# Side-chain preferences of a minibinder against a Fusobacterium transposase

The binder covers a mostly helical surface, mixing nonpolar patches with polar and basic side chains, on the Fusobacterium transposase IS204/IS1001/IS1096/IS1165 DDE domain-containing protein. The binder itself has 68 residues and three helices.

Target sequence: MKYIVMDMYSPYIQLAKRCFPKANIVLDTFHIVQLVNRAFNQTRIREMNQEKTKNPKLYRMLKRDWKLYLQDFLTLSESRKYCHSLKQLISPSEKVDYVMSKKENLRQDYYFYQDMLYAVKRKDFRLFESYLERWKKKLSSKMQTAWKTLRKYRKYIRNSLETSYTNGALEGMNNFIKSVKRVAFGFRRFSHFRQRILIIQGIAQINPNF

Starting binder: MSDLDFDEDMDLLHEIAGRIFFYMQFMGLSAQEVKDRFVERYPEYRQFPGYRYVERVFAVLIEDDRRQ

Co-folded model of the target and the binder:
Amino acid sequence: MKYIVMDMYSPYIQLAKRCFPKANIVLDTFHIVQLVNRAFNQTRIREMNQEKTKNPKLYRMLKRDWKLYLQDFLTLSESRKYCHSLKQLISPSEKVDYVMSKKENLRQDYYFYQDMLYAVKRKDFRLFESYLERWKKKLSSKMQTAWKTLRKYRKYIRNSLETSYTNGALEGMNNFIKSVKRVAFGFRRFSHFRQRILIIQGIAQINPNF
Amino acid sequence: MSDLDFDEDMDLLHEIAGRIFFYMQFMGLSAQEVKDRFVERYPEYRQFPGYRYVERVFAVLIEDDRRQ
């Protein structure tokens, strides 16, 4: 076996190394970028909530335009449309620049996120490593955790970026659904056999363990 | 603007939205295509109280796709 495809959180990484010492462990690139995307979005939500009362305009821009901040920067439109929050014609690209200029912690995480998207898309491990070094001490707490994970697994990430093997046959739907279930359905420890009774219009619902 | 302005569960809605939108972008799928696959693979999701959040996010993203 030449390649074993795994995610960064797999309990089987050490087992795979023991059982197949000559195999190259390859991390799923979906999980690499998902890690950074989720960390950035969590920072955006935190920074947004800090502005709710003291800068409601910025709060609304962070809340309502959330897709712009998660989108690949290189795909942002330069076409200006009227922005009610700023009372001027502004492009999506310019709107992102404005918002990022207002919150340094968000701006730092944003550029690291975009750098990681770019390095992974190009399959360029040298660029990936240079970006890790660039942002080493400049990230918010959520993104710093992601940064440490990426650094810890960089050898396996190198295998993912520098091989012709792709995750094209690997479908992330099950992992995506598990991720959504963990956030949406697990917040009161339902995964630990706790039951929650929710009465909606006289209907009681019991949440089974995920 | 999206209907993700809804009140007391806003942080959760935005976390769900981010995860669905990321999957849409990574796979090159529309919101409707992602919803169809989600429902097909996990039809029992409606048995959980949190399903309304997932449905609300899908509804918002599908409407956003139409307005483009």
């Amino acid at each position: 076996m030449k390649y074993i495809v795994m995610d960064m959180y797999s309990p089987y990484i050490q087992l795979a190394k023991r059982c197949f010492p000559k195999a190259n462990i390859v991390l799923d690139t979906f999980h690499i970028v998902q890690l950074v995307n989720r960390a950035f979005n969590q920072t955006r939500i935190r920074e947004m909530n800090q502005e709710k009362t003291k800068n409601p305009k910025l709060y609304r821009m962070l809340k309502r335009d959330w897709k712009l901040y998660l989108q690949d920067f290189l795909t942002l439109s330069e076409s200006r449309k009227y922005c009610h929050s700023l009372k001027q014609l502004i492009s999506p690209s310019e709107k992102v620049d404005y918002v990022m200029s207002k919150k340094e912690n968000l701006r730092q995480d944003y550029y690291f996120y975009q750098d990681m998207l770019y390095a992974v898309k190009r399959k360029d491990f040298r660029l990936f490593e240079s970006y890790l070094e660039r942002w080493k001490k400049k990230l918010s707490s959520k993104m710093q955790t992601a940064w440490k994970t990426l650094r810890k697994y960089r050898k396996y990430i190198r295998n993912s970026l520098e091989t012709s093997y792709t995750n094209g046959a690997l479908e992330g739907m099950n992992n995506f659904i598990k991720s959504v279930k963990r956030v949406a359905f697990g917040f009161r420890r339902f995964s630990h056999f706790r039951q929650r009774i929710l009465i909606i219009q006289g209907i009681a619902q019991i949440n089974p363990n995920f | 603007m999206s209907d993700l302005d809804f009140d007391e569960d806003m942080d959760l809605l935005h976390e769900i939205a981010g995860r669905i939108f990321f999957y849409m972008q990574f796979m090159g799928l529309s919101a409707q295509e992602v919803k169809d696959r989600f429902v097909e693979r996990y039809p029992e999701y409606r048995q959980f109280p949190g399903y309304r959040y997932v449905e609300r996010v899908f509804a918002v993203l599908i409407e956003d796709d139409r307005r483009q």

All structures and binding effects here are predicted by computation, without experimental measurement. Each candidate is made from and compared with the running best, initially the starting binder.

## 1. F38->V/V54->K

Binder F38, in helix 2, rests on target I177 and V180, while V54, in helix 3, meets target F185. Replacing both is predicted to weaken binding greatly. No reliable pose emerges, and either the smaller side chain or the added charge could be responsible.

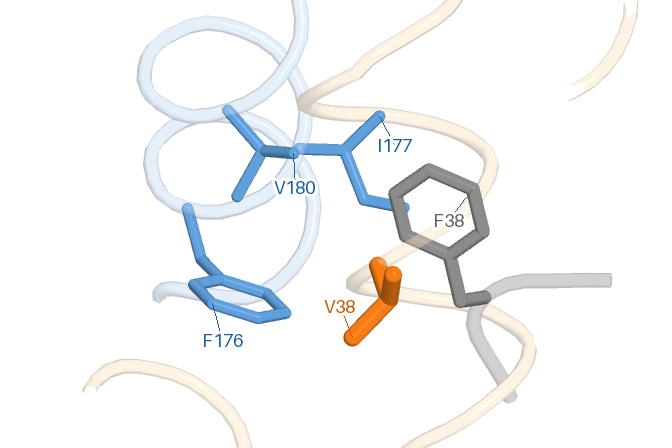
F38->V overlaid on the earlier pose, with the old side chain gray, the new orange, and target F176, I177 and V180 blue. These views use one predicted model apiece and draw its polar contacts as dashes; the text counts only contacts that most of the models share.

## 2. R19->D/Y23->F

In helix 1, R19 hydrogen-bonds to target S179 but lies against the like-charged target R38. Binder Y23 contacts target F30, G172, M173 and F176, hydrogen-bonding to the M173 backbone. This candidate is predicted to strengthen binding and becomes the running best.

In a shifted pose, D19 forms a salt bridge with target R38, while F23 keeps the ring's packing without the hydrogen bond. Turning repulsion into attraction plausibly helps, although neither replacement is tested alone.

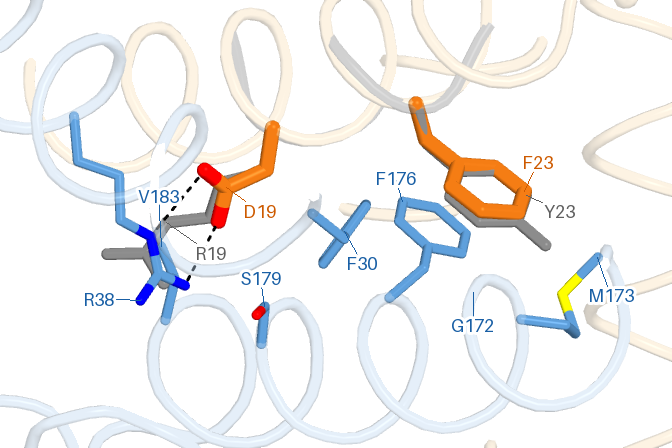
R19->D/Y23->F with target F30, R38, M173 and F176.

## 3. F21->I

F21, in helix 1, lies against target W66, K67 and L70. Isoleucine here is predicted to weaken binding sharply. The binder cannot be placed with confidence, suggesting that a branched aliphatic group substitutes poorly for the broad ring.

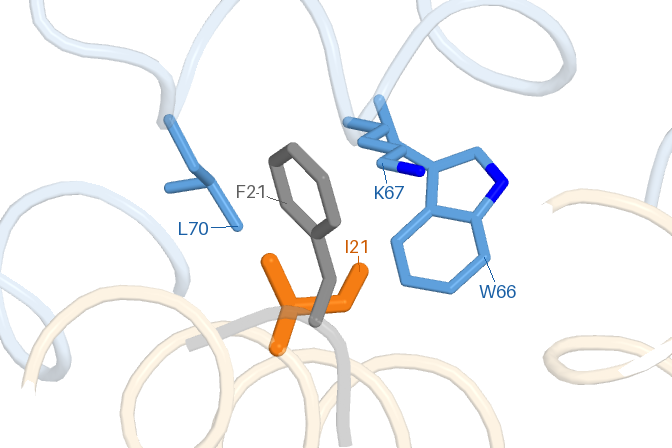
F21->I beside target W66, K67 and L70.

## 4. F26->V

Further along helix 1, F26 touches target F30. A large weakening of binding is predicted for valine. No dependable pose results; the shorter side chain may fail to reach its aromatic partner.

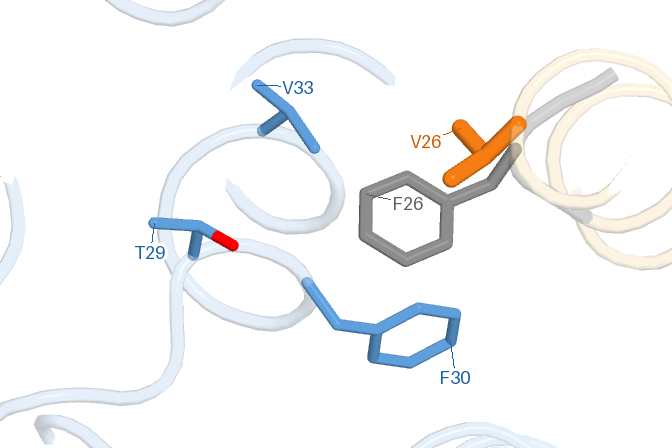
F26->V overlaid on the earlier pose, near target T29, F30 and V33.

## 5. E15->M

E15, in helix 1, forms a salt bridge with target R188. Methionine is predicted to strengthen binding and is carried forward. It lies along target R38, N41, Q42 and I45, where flexible nonpolar packing apparently outweighs the lost charge pair.

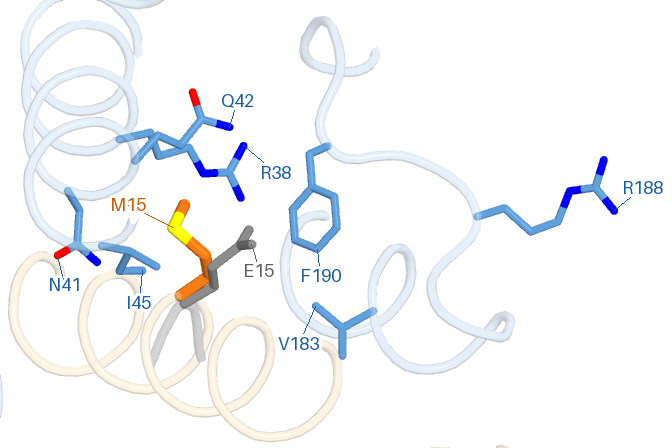
E15->M with target R38, N41, Q42, I45 and R188.

## 6. D19->Q/F38->I

Binder D19 pairs with target R38, and binder F38 covers target I177 and V180. Together, the replacements are predicted to weaken binding. The pose shifts, bringing Q19 to target F176 and I38 to target M173 and I177. Losing the salt bridge, the ring or both may account for the decline.

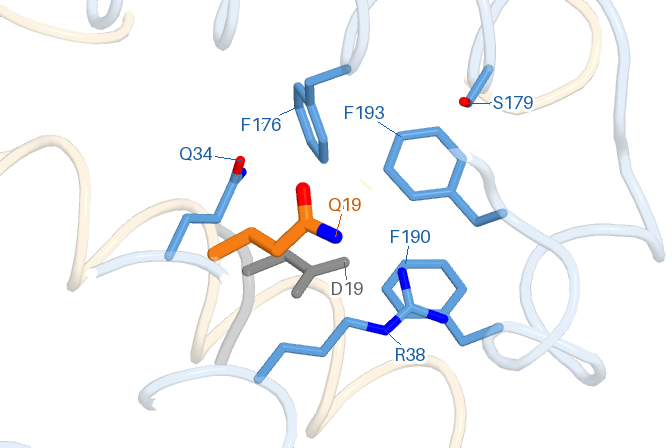
D19->Q near target Q34, R38 and F176.

## 7. F21->V

Valine replaces the binder ring that contacts target W66, K67 and L70. Binding is predicted to weaken greatly, with no trustworthy pose. As with isoleucine, hydrophobicity alone seems insufficient, and branching near the backbone may also disfavor the helix.

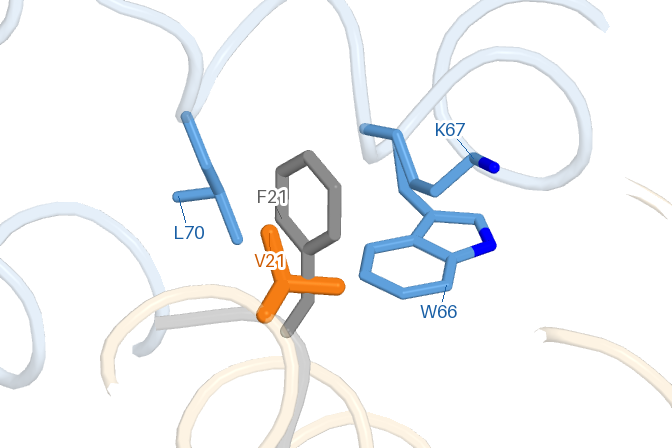
F21->V beside target W66, K67 and L70.

## 8. V34->I

V34, in helix 2, touches target F176. Enlarging it by one carbon is predicted to weaken binding. Isoleucine meets the same partner, so the contacts leave this result unexplained.

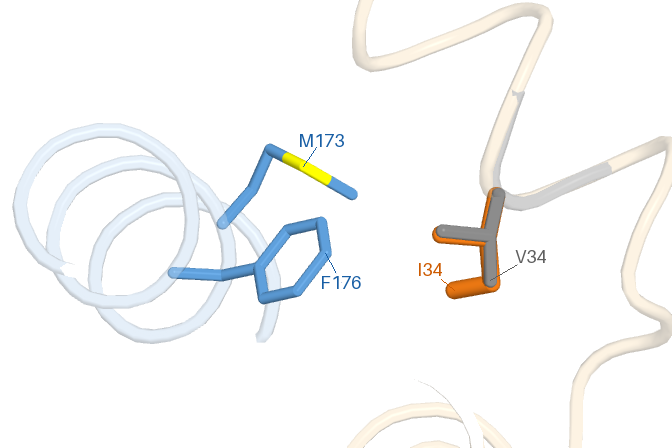
V34->I with target M173 and F176.

## 9. D11->Y/L12->F

Early in helix 1, D11 touches target I45 and hydrogen-bonds to target N49, while L12 meets target V183 and F187. The aromatic pair is predicted to weaken binding severely. Without a reliable pose, crowding and loss of the hydrogen bond remain only possible explanations.

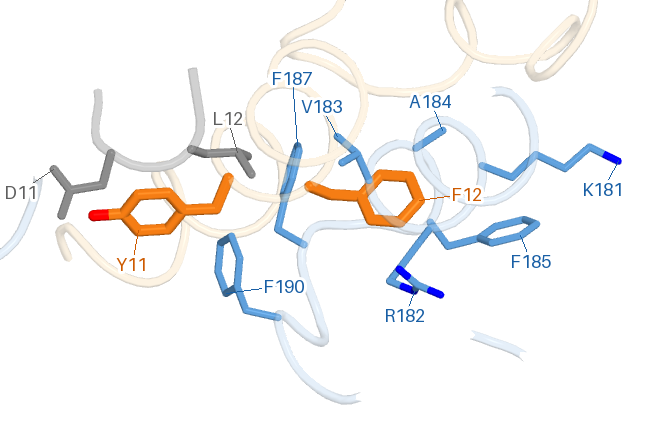
D11->Y/L12->F overlaid on the earlier pose, near target V183 and F187.

## 10. M15->E/F22->L

Binder M15 contacts target R38, N41, Q42 and I45; F22, also in helix 1, contacts target F30, V33, Q34 and N37. This candidate is predicted to weaken binding.

E15 regains its salt bridge to target R188, L22 keeps the ring's partners, and binder D11 loses target I45 and N49. Given candidate 5, removing methionine is the likelier cause.

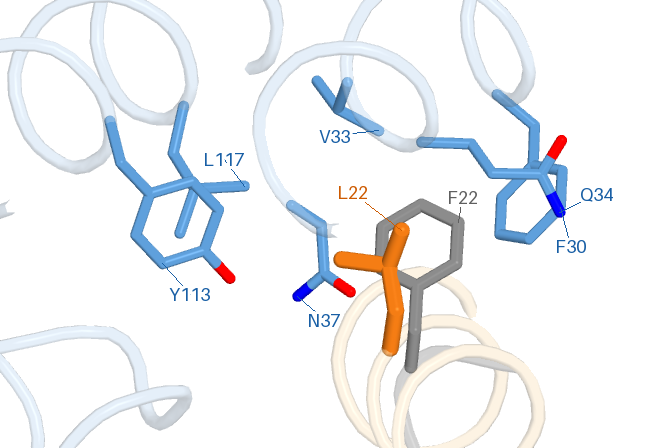
F22->L with target F30, V33, Q34 and N37.

## 11. M27->D

M27, late in helix 1, rests on target A169. Weaker binding is predicted with aspartate. The pose shifts and D27 only grazes target G168 and A169, suggesting that a short, charged group suits this nonpolar spot poorly.

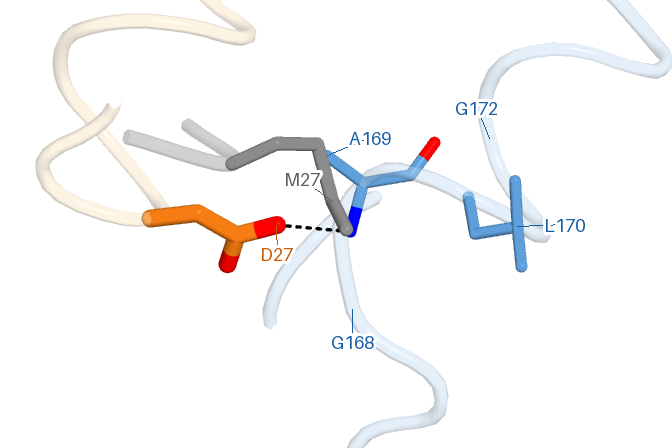
M27->D near target G168 and A169.

## 12. R41->M/P49->D

R41, in helix 2, hydrogen-bonds to target N174 and leans on target I177; the binder's loop residue P49 just brushes target A184. The double replacement is predicted to weaken binding greatly and leaves the pose uncertain. A lost hydrogen bond or a loosened loop could contribute.

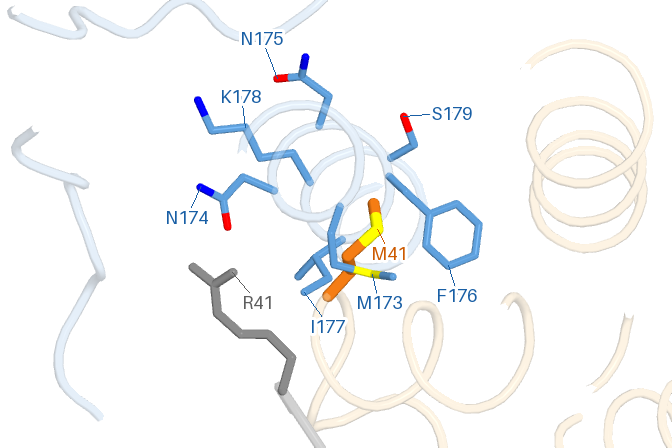
R41->M overlaid on the earlier pose, near target N174 and I177.

## 13. F22->L/M27->Y

Binder F22 sits against target F30, V33, Q34 and N37, and binder M27 against target A169. The combination is predicted to strengthen binding and becomes the running best.

L22 retains the same partners, while Y27 reaches target F30 as well as A169. Elsewhere, binder Q25 gains a hydrogen bond to the target L70 backbone. Tyrosine's added aromatic packing is a plausible reason, but its effect is not separated from leucine's.

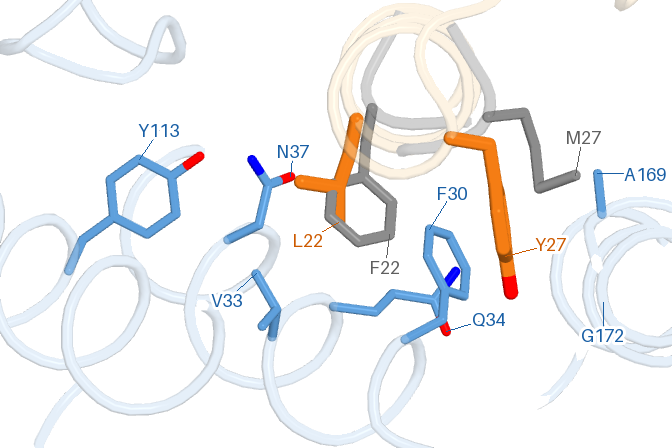
F22->L/M27->Y with target F30, V33, Q34, N37 and A169.

## 14. D9->F/M15->D

In helix 1, D9 hydrogen-bonds to target S191, and M15 spans target R38, N41, Q42 and I45. Replacing both is predicted to weaken binding.

F9 meets target V183 and F187, while D15 forms a salt bridge with target R38 and a hydrogen bond with target Q42. However, the pose shifts and binder D11 loses target I45 and N49. The new contacts apparently fail to offset those surrendered.

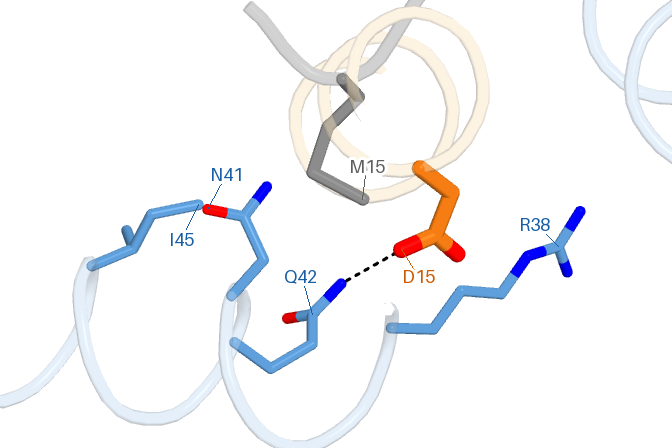
M15->D with target R38, N41, Q42 and I45.

## 15. M15->E/Q25->R

Binder M15 occupies the patch around target I45. Q25, in helix 1, touches target Q71 and D72 and hydrogen-bonds to the target backbone at L70 and D72. This pair of replacements is predicted to weaken binding.

E15 scarcely reaches the patch, and R25 keeps only the bond to target L70. Both losses may matter, and the first agrees with the other acidic variants at position 15.

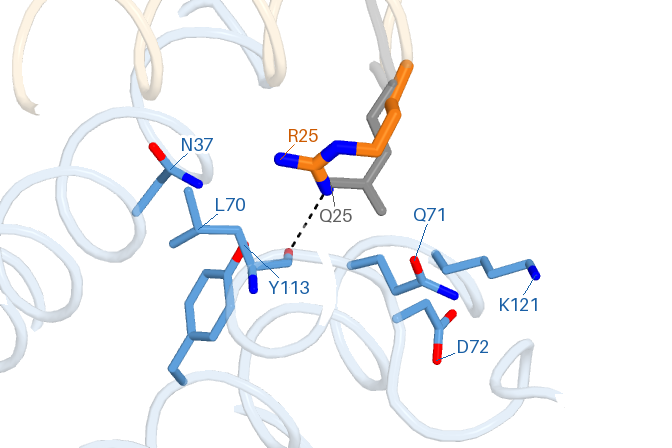
Q25->R near target L70, Q71 and D72.

## The resulting design and the target's preferences

Candidate 13 is the overall best. It carries E15->M/R19->D/F22->L/Y23->F/M27->Y and is predicted to bind far more strongly than the starting binder.

Final binder: MSDLDFDEDMDLLHMIAGDIFLFMQFYGLSAQEVKDRFVERYPEYRQFPGYRYVERVFAVLIEDDRRQ

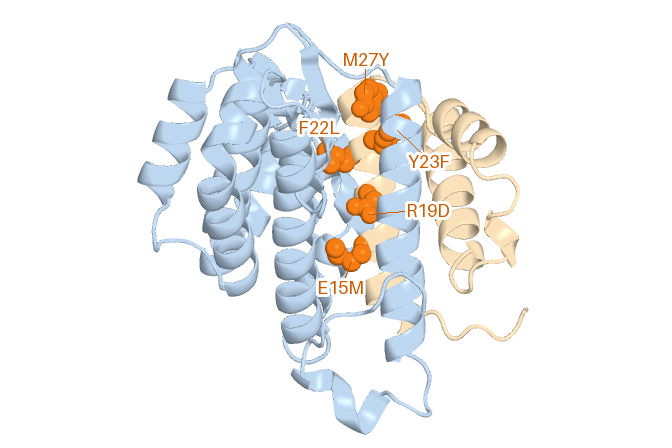
The final complex, with the target pale blue, the binder pale orange and side chains differing from the start as orange spheres.

The predictions favor an interface carried mainly by binder helix 1. Single replacements give the clearest support to methionine at 15, beside target I45, and phenylalanines at 21 and 26, against target W66 and F30 respectively.

Paired replacements suggest, less directly, an acid at binder position 19 facing target R38, with leucine tolerated at 22 and aromatic rings at 23 and 27 around target F30. The favored binder also retains hydrogen bonds from D9, D11, Q25 and R41, and nonpolar packing from L12 and F38.

In the binder, the predictions argue against acids at 15 or 27, small branched side chains at 21 or 26, and isoleucine at 34. A new salt bridge appears to be a poor bargain when it costs broad packing.